# Mutations in a nanobody against a group II intron maturase-specific domain

Target, from a Bacteroidota group II intron maturase-specific domain-containing protein: MTFKSVVGIAQKLNPRIRGWINYYGKYRISNLHSVFKLVNLRLVRWARIRYKRYKTSIKRAYKWLTRVQQQYPYLFYHWQLGFLS

Starting nanobody (VHH): QVQLVESGGGLVQAGGSLRLSCAASGRLSSDSIVGWFRQAPGKEREIVGAIFWGDGDTYYADSVRGRVTISRDYAQNTVYLQMNSLKPEDTAVYYCAALDEDPDFADSIDGLRTYWGQGTQVTVSS

Predicted complex (target, then binder):
Amino acid sequence: MTFKSVVGIAQKLNPRIRGWINYYGKYRISNLHSVFKLVNLRLVRWARIRYKRYKTSIKRAYKWLTRVQQQYPYLFYHWQLGFLS
Amino acid sequence: QVQLVESGGGLVQAGGSLRLSCAASGRLSSDSIVGWFRQAPGKEREIVGAIFWGDGDTYYADSVRGRVTISRDYAQNTVYLQMNSLKPEDTAVYYCAALDEDPDFADSIDGLRTYWGQGTQVTVSS
Repeated sequence: MTFKSVVGIAQKLNPRIRGWINYYGKYRISNLHSVFKLVNLRLVRWARIRYKRYKTSIKRAYKWLTRVQQQYPYLFYHWQLGFLS
Repeated sequence: QVQLVESGGGLVQAGGSLRLSCAASGRLSSDSIVGWFRQAPGKEREIVGAIFWGDGDTYYADSVRGRVTISRDYAQNTVYLQMNSLKPEDTAVYYCAALDEDPDFADSIDGLRTYWGQGTQVTVSS
């Protein structure tokens, strides 16, 4: 991902996230949990690439993700539904 | 379109080791992330760990830290989960899943894809 900000990533991904919820939500909730864990880990990777202070620590980048979720709980559609870090 | 196939599950005594494989039927992009998940009877599916295909960077859940290793083999298009010091509570169906970005469609909404395996059973006897 080459986006300059997490807001830009959310705008790109949210339509896809809504589609996955519609496809899996009735019958395959465990698949949704798995997908959203991977989406959150990809956001963590983006932060590690984007910010030098996170480059060597996935733990620090995960804490960054937690802070974003706390400050902007509606930024990503799956966060609104409780699929957090 | 990529399919994932898990293998390597089976029955093992407590304290033993197993290596699970997740073979992909097609090329994964350098931006792909492959995760290992498990689901014990009556429990929710939980992440075990993940590997970033391009650079091999890994993430491990706290519940398994120090007991598992995730690696990949580019030539075989395969991700491995090595599990050591197995306990009865590790008994579960183990799944791999991937989140992949197709470089040919990187700017399109269709360029981000998900893939799943069917699972492999691991049973750890006491």

The site was helical, with hydrophobic target residues (Trp20, Val35, Leu38, Leu41) amid arginines 16, 42, 45 and 48. Numbering runs sequentially along each chain, and residues belong to the binder unless marked as the target's. All structures and binding effects were computed, not measured, and may be mistaken.

1. The mutation p.Ala50Tyr replaced a CDR2 alanine that grazed target Leu41. Carrying it, the modelled complex appeared less stable than the starting one. The binder shifted to another pose, with Tyr50 hydrogen-bonding to target Gln80 and the backbone of target Tyr74. The ring probably did not fit the original arrangement.

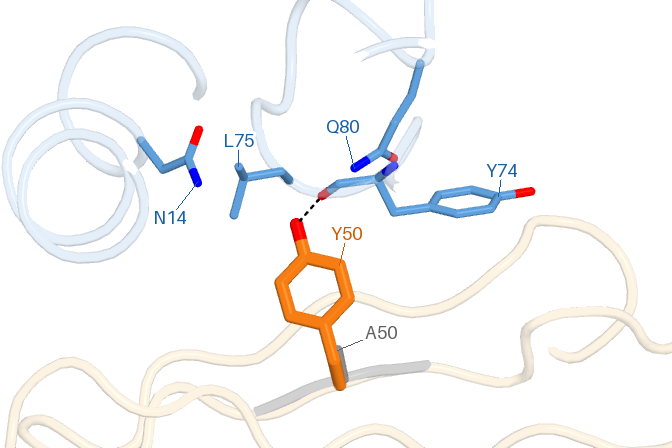
p.Ala50Tyr near target Tyr74 and Gln80, with the old binder laid onto the new pose (old side chain gray, new orange, target residues blue). These views use one predicted model apiece and draw its polar contacts as dashes; the text goes by what most predictions agree on, which may be fewer bonds.

2. This mutant combined p.Tyr59Pro (CDR2) and p.Ala98Leu (CDR3). Tyr59 had rested against target Leu41, Ile58 and Tyr62, while Ala98 skimmed target Leu38. Following both mutations, the binder was predicted to bind less tightly. It could not be placed reliably; lost aromatic packing or crowding by leucine could have been responsible.

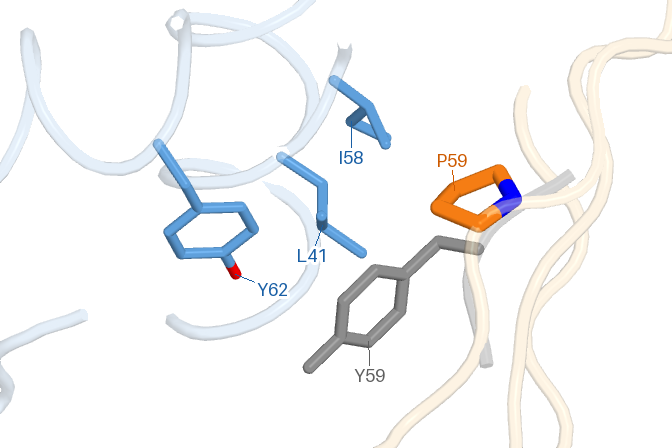
p.Tyr59Pro laid onto the earlier pose, beside target Leu41, Ile58 and Tyr62.

3. In CDR3, p.Ile109Thr accompanied p.Thr114Val. The Ile109 backbone had hydrogen-bonded to target Arg16, and Thr114 had touched target Trp20 and Val35. The mutant's predicted engagement intensified, and it became the working design. Thr109 met target Lys12 and Val114 met target Tyr24 and Val35, although Asp110 lost its salt bridge to target Arg16. Valine may have suited its nonpolar surroundings better, but neither mutation was tested alone.

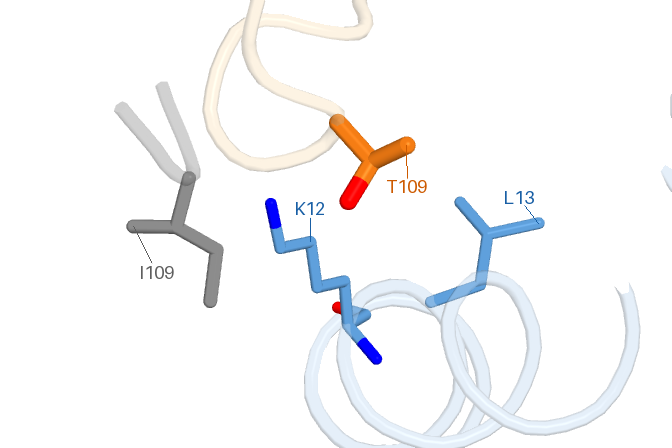
p.Ile109Thr near target Lys12 and Leu13, with the old binder laid onto the new pose.

4. Next, p.Thr109Phe replaced the threonine lying against target Lys12. With it applied, predicted binding went up, and the mutation was kept. Phe109 reached target Ile9, Leu13, Arg42, Leu43 and Trp46, and the Asp110 backbone hydrogen-bonded to target Arg16. The ring likely filled a largely hydrophobic pocket that threonine had left empty.

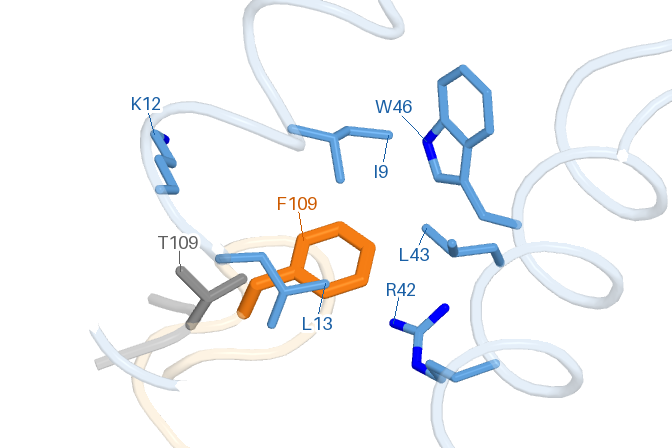
p.Thr109Phe among target Ile9, Lys12, Leu13, Arg42, Leu43 and Trp46.

5. This mutant paired p.Leu99Tyr with p.Asp110Gln in CDR3. Leu99 had nestled among target Trp20, Leu38, Val39 and Arg42; Asp110 had its backbone bond to target Arg16. Predicted recognition was far poorer than in the working design. No dependable pose emerged. Tyrosine may have overfilled leucine's space, though removing an acid near basic target residues could also have mattered.

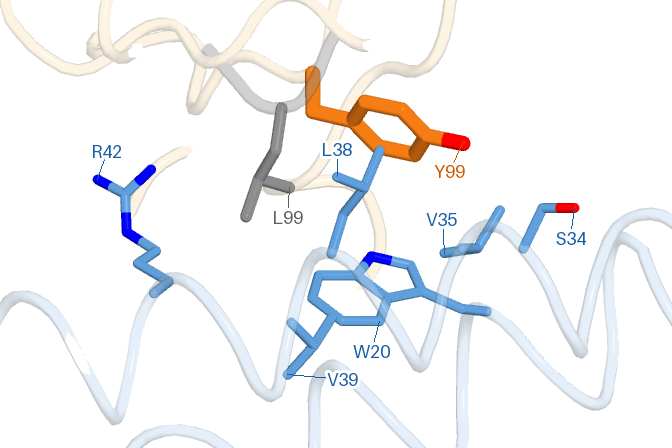
p.Leu99Tyr with target Trp20, Leu38, Val39 and Arg42.

6. In CDR2, p.Asp57Asn neutralized an aspartate salt-bridged to target Arg48. The modelled complex appeared about as stable as with the working design, which was retained. Asn57 touched target Ile58, while Phe109 picked up target Phe3 and Asp110 paired with target Lys12. These gains perhaps offset the lost bridge.

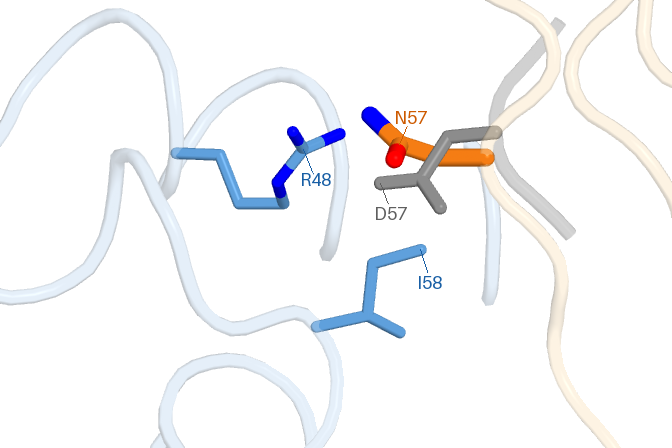
p.Asp57Asn beside target Arg48 and Ile58.

7. Here p.Asp57Gln and p.Phe109Leu altered both the partner of target Arg48 and the ring in the pocket. The binder was predicted to bind less tightly. Gln57 hydrogen-bonded to target Arg48. Leu109 touched target Phe3 and Leu13 and made a backbone bond to target Arg16, but missed target Ile9, Arg42 and Trp46. Poorer pocket filling was a plausible cause, inseparable here from the lost charge.

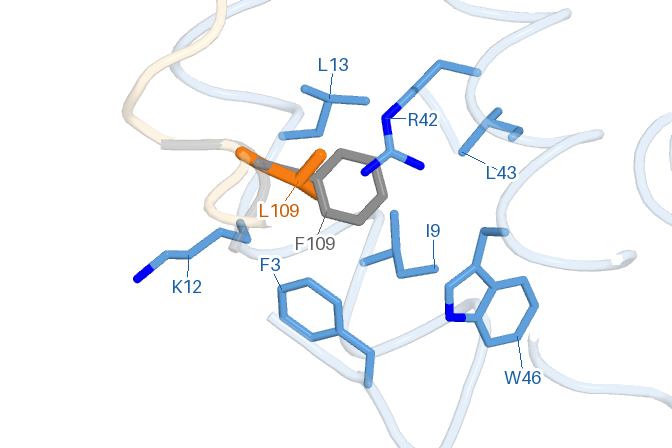
p.Phe109Leu with target Phe3, Ile9, Leu13, Arg42 and Trp46.

8. In CDR1, p.Asp31Asn came with p.Ser32Ala. Asp31 had by then been salt-bridged to target Arg45, and Ser32 had no lasting contact. Predicted engagement intensified, and both mutations entered the working design. Asn31 lay against target Arg42 and hydrogen-bonded to target Arg45, as did the Ser30 backbone. Ala32 made no stable contact. The loop may have seated better, through either mutation or both.

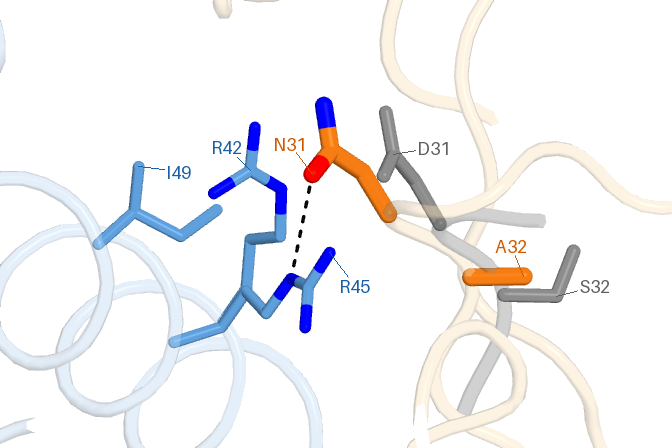
p.Asp31Asn and p.Ser32Ala near target Arg42, Arg45 and Ile49.

9. This mutant carried p.Ser108Asn and p.Phe109Gly. Ser108 had brushed target Lys12, and Phe109 had occupied the pocket. With both applied, predicted binding went down sharply. Neither new residue held a contact, and Ser30 and Asn31 lost their bonds to target Arg45. Removing the ring probably loosened the wider interface, although Asn108 may have contributed.

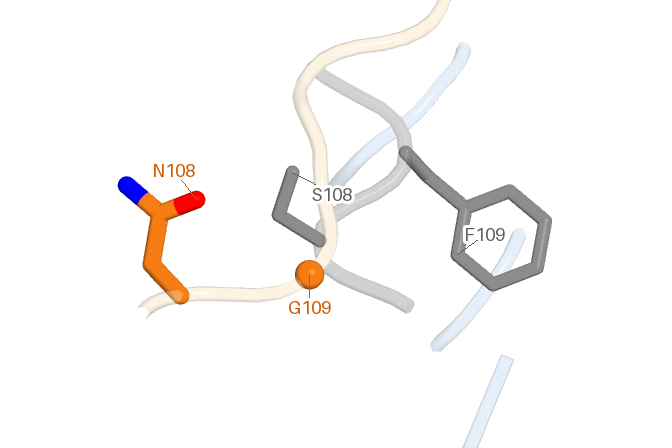
p.Ser108Asn and p.Phe109Gly, with the old binder laid onto the new pose and no target residue near enough to draw.

10. The mutation p.Asp57Asn returned in the updated working design, where Asp57 bridged to target Arg48 and touched target Ile58. Predicted recognition was poorer. Asn57 only grazed target Arg48, though Asp110 again paired with target Lys12. Unlike in mutant 6, position 57 gained no packing in exchange for its bridge, suggesting that the charge's value depended on context.

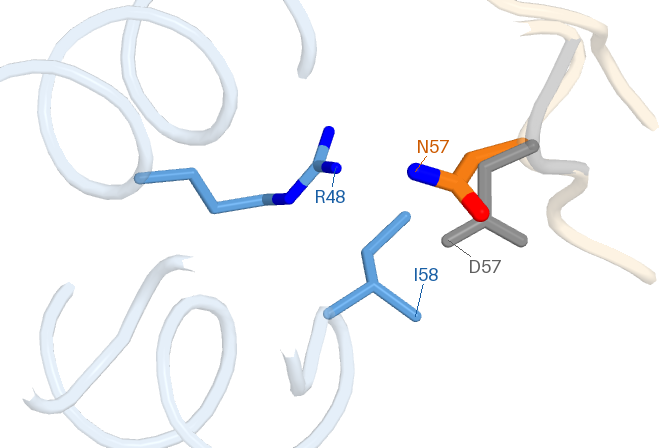
p.Asp57Asn with target Arg48 and Ile58.

11. In CDR3, p.Glu101Asn replaced a glutamate salt-bridged to target Arg42. Carrying it, the modelled complex appeared less stable. Asn101 still hydrogen-bonded to that arginine, but Leu99 lost contact with it and Asn31 lost its bond to target Arg45. A shorter, neutral side chain likely held the arginine less well.

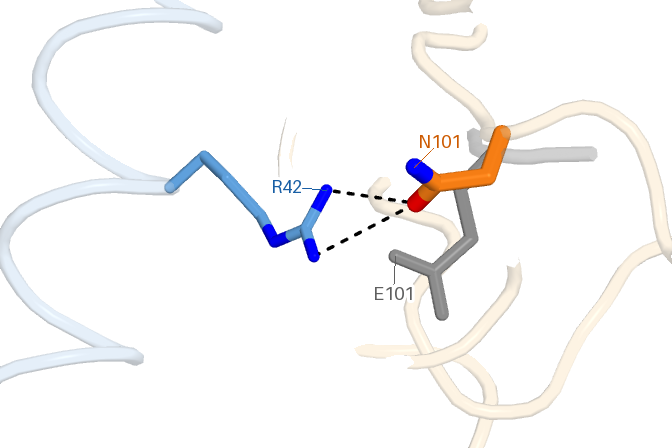
p.Glu101Asn beside target Arg42.

12. The mutation p.Asn31Ile replaced the amide that touched target Arg42 and bonded to target Arg45. The binder was predicted to bind less tightly. Ile31 found no consistent partner, the Ser30 backbone bond disappeared, and Leu99 left target Trp20 and Val39. Isoleucine's side chain cannot hydrogen-bond, which probably unsettled CDR1.

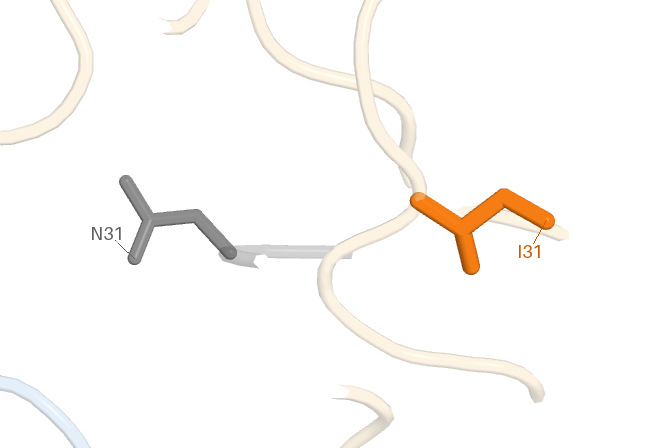
p.Asn31Ile, with the old binder laid onto the new pose and no target residue within drawing range.

13. With p.Phe109Ile, the starting residue replaced the ring that contacted target Ile9, Leu13, Arg42 and Trp46. Predicted engagement faded markedly. Ile109 lay against target Pro15 instead, and the CDR1 bonds to target Arg45 vanished, as did the bridge from Asp55 to target Arg48. Hydrophobicity alone apparently did not secure the pocket.

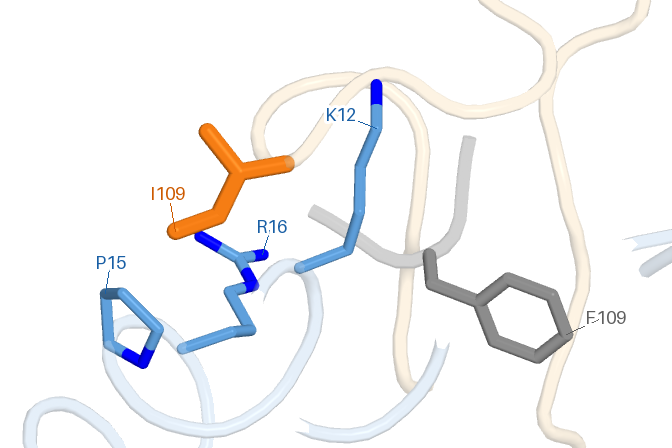
p.Phe109Ile near target Lys12, Pro15 and Arg16, with the old binder laid onto the new pose.

14. The same pocket-filling residue was changed by p.Phe109Pro. With this applied, predicted binding went down steeply. Pro109 touched only target Lys12, and CDR1 again lost its bonds to target Arg45. Proline was probably too short for the pocket and may have distorted the loop.

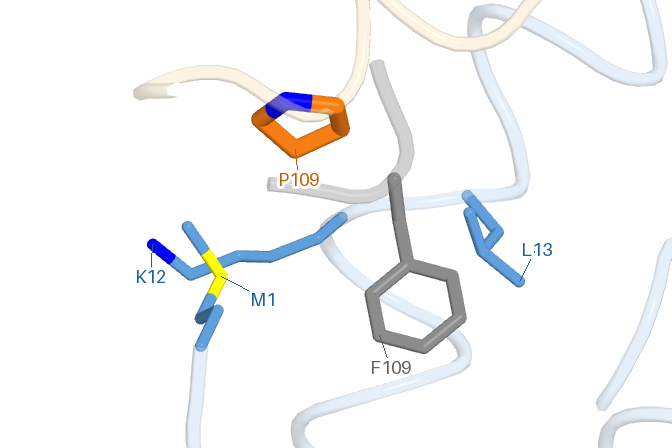
p.Phe109Pro near target Met1, Lys12 and Leu13, with the old binder laid onto the new pose.

15. This mutant joined p.Asn31Phe to p.Leu99Asp. Asn31 had engaged target Arg42 and Arg45, and Leu99 the patch around target Trp20, Leu38 and Val39. Predicted recognition was far poorer. The pose was too uncertain to assign contacts. Burying a charge at 99 and losing the amide at 31 could each have been costly.

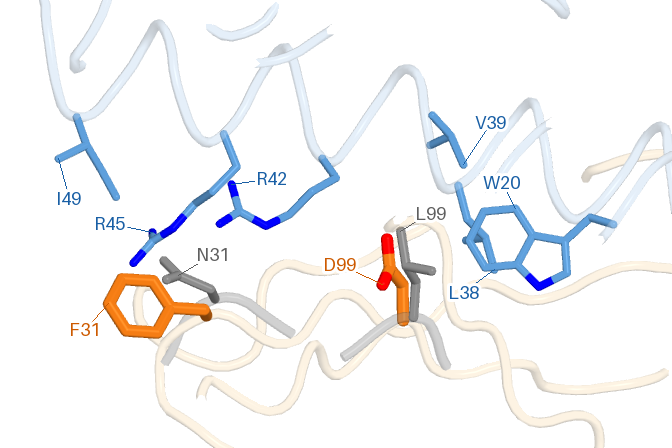
p.Asn31Phe and p.Leu99Asp laid onto the earlier pose, with target Trp20, Leu38, Val39, Arg42 and Arg45.

16. In CDR3, p.Ala106Pro changed a residue with no persistent target contact. Carrying it, the modelled complex appeared more stable, and this became the working design. Pro106 also stayed clear of the target, so contacts did not explain the gain. Proline may have stiffened the loop in a useful shape.

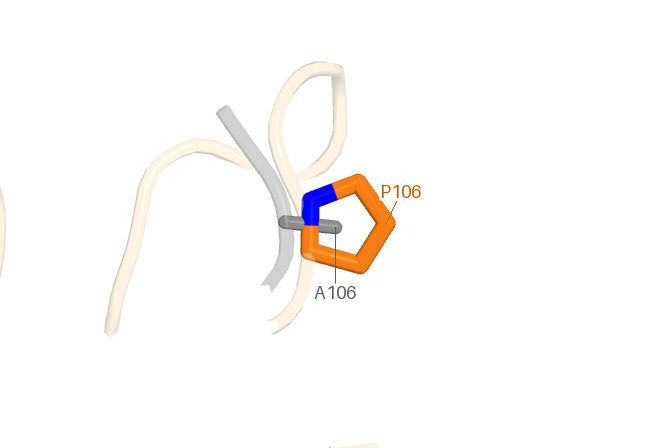
p.Ala106Pro, with no target residue close enough to draw.

17. Here p.Ser30Arg accompanied p.Phe109Gly. The Ser30 backbone had bonded to target Arg45, and Phe109 had filled the pocket. The binder was predicted to bind much less tightly. Arg30 held no contact, Gly109 made only a backbone bond to target Arg16, and Asn31 lost both arginine partners. The empty pocket probably hurt, perhaps compounded by positive charge added near target arginines.

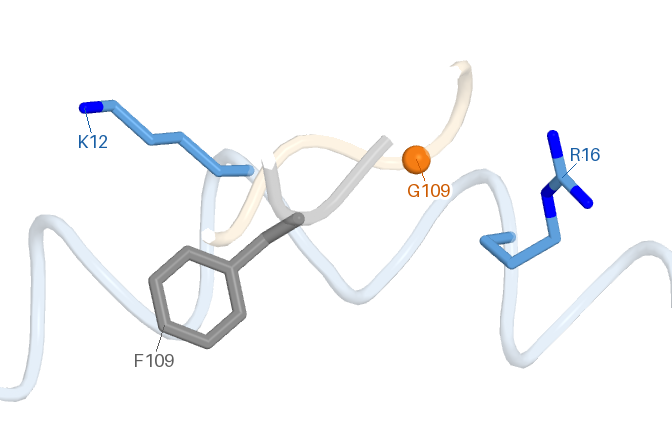
p.Phe109Gly near target Lys12 and Arg16, with the old binder laid onto the new pose.

The best design was mutant 16, differing from the start by p.Asp31Asn, p.Ser32Ala, p.Ala106Pro, p.Ile109Phe and p.Thr114Val. It had a confidently modelled interface and was predicted to bind far better than the starting nanobody.

Final sequence: QVQLVESGGGLVQAGGSLRLSCAASGRLSSNAIVGWFRQAPGKEREIVGAIFWGDGDTYYADSVRGRVTISRDYAQNTVYLQMNSLKPEDTAVYYCAALDEDPDFPDSFDGLRVYWGQGTQVTVSS

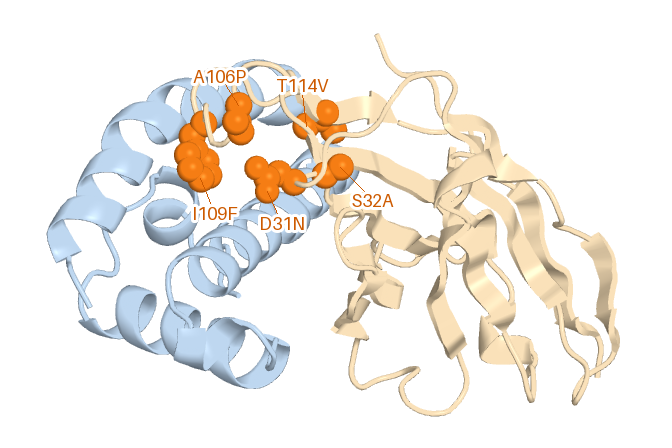
The final complex, target pale blue and binder pale orange, with side chains that differ from the start as orange spheres.

The predictions favored, most clearly, phenylalanine at 109 to fill the pocket formed by target Ile9, Leu13, Arg42 and Trp46. Nonpolar packing by Ile33, Phe37, Phe52, Tyr59, Leu99 and Val114 covered the surface around target Trp20, Leu38 and Leu41, though none of these was tested alone. The target's arginines suited acidic or polar partners: Glu101 and Asp107 for target Arg42, Asp55 and Asp57 for target Arg48, and Asn31, adopted with Ala32, for target Arg45. Proline was favored at 106, away from the target.

The predictions argued against smaller residues at 109, tyrosine at 50, hydrophobic residues at 31, and neutralizing Glu101 or, less consistently, Asp57. Replacements of Tyr59 and Leu99 also fared badly, but only alongside other mutations.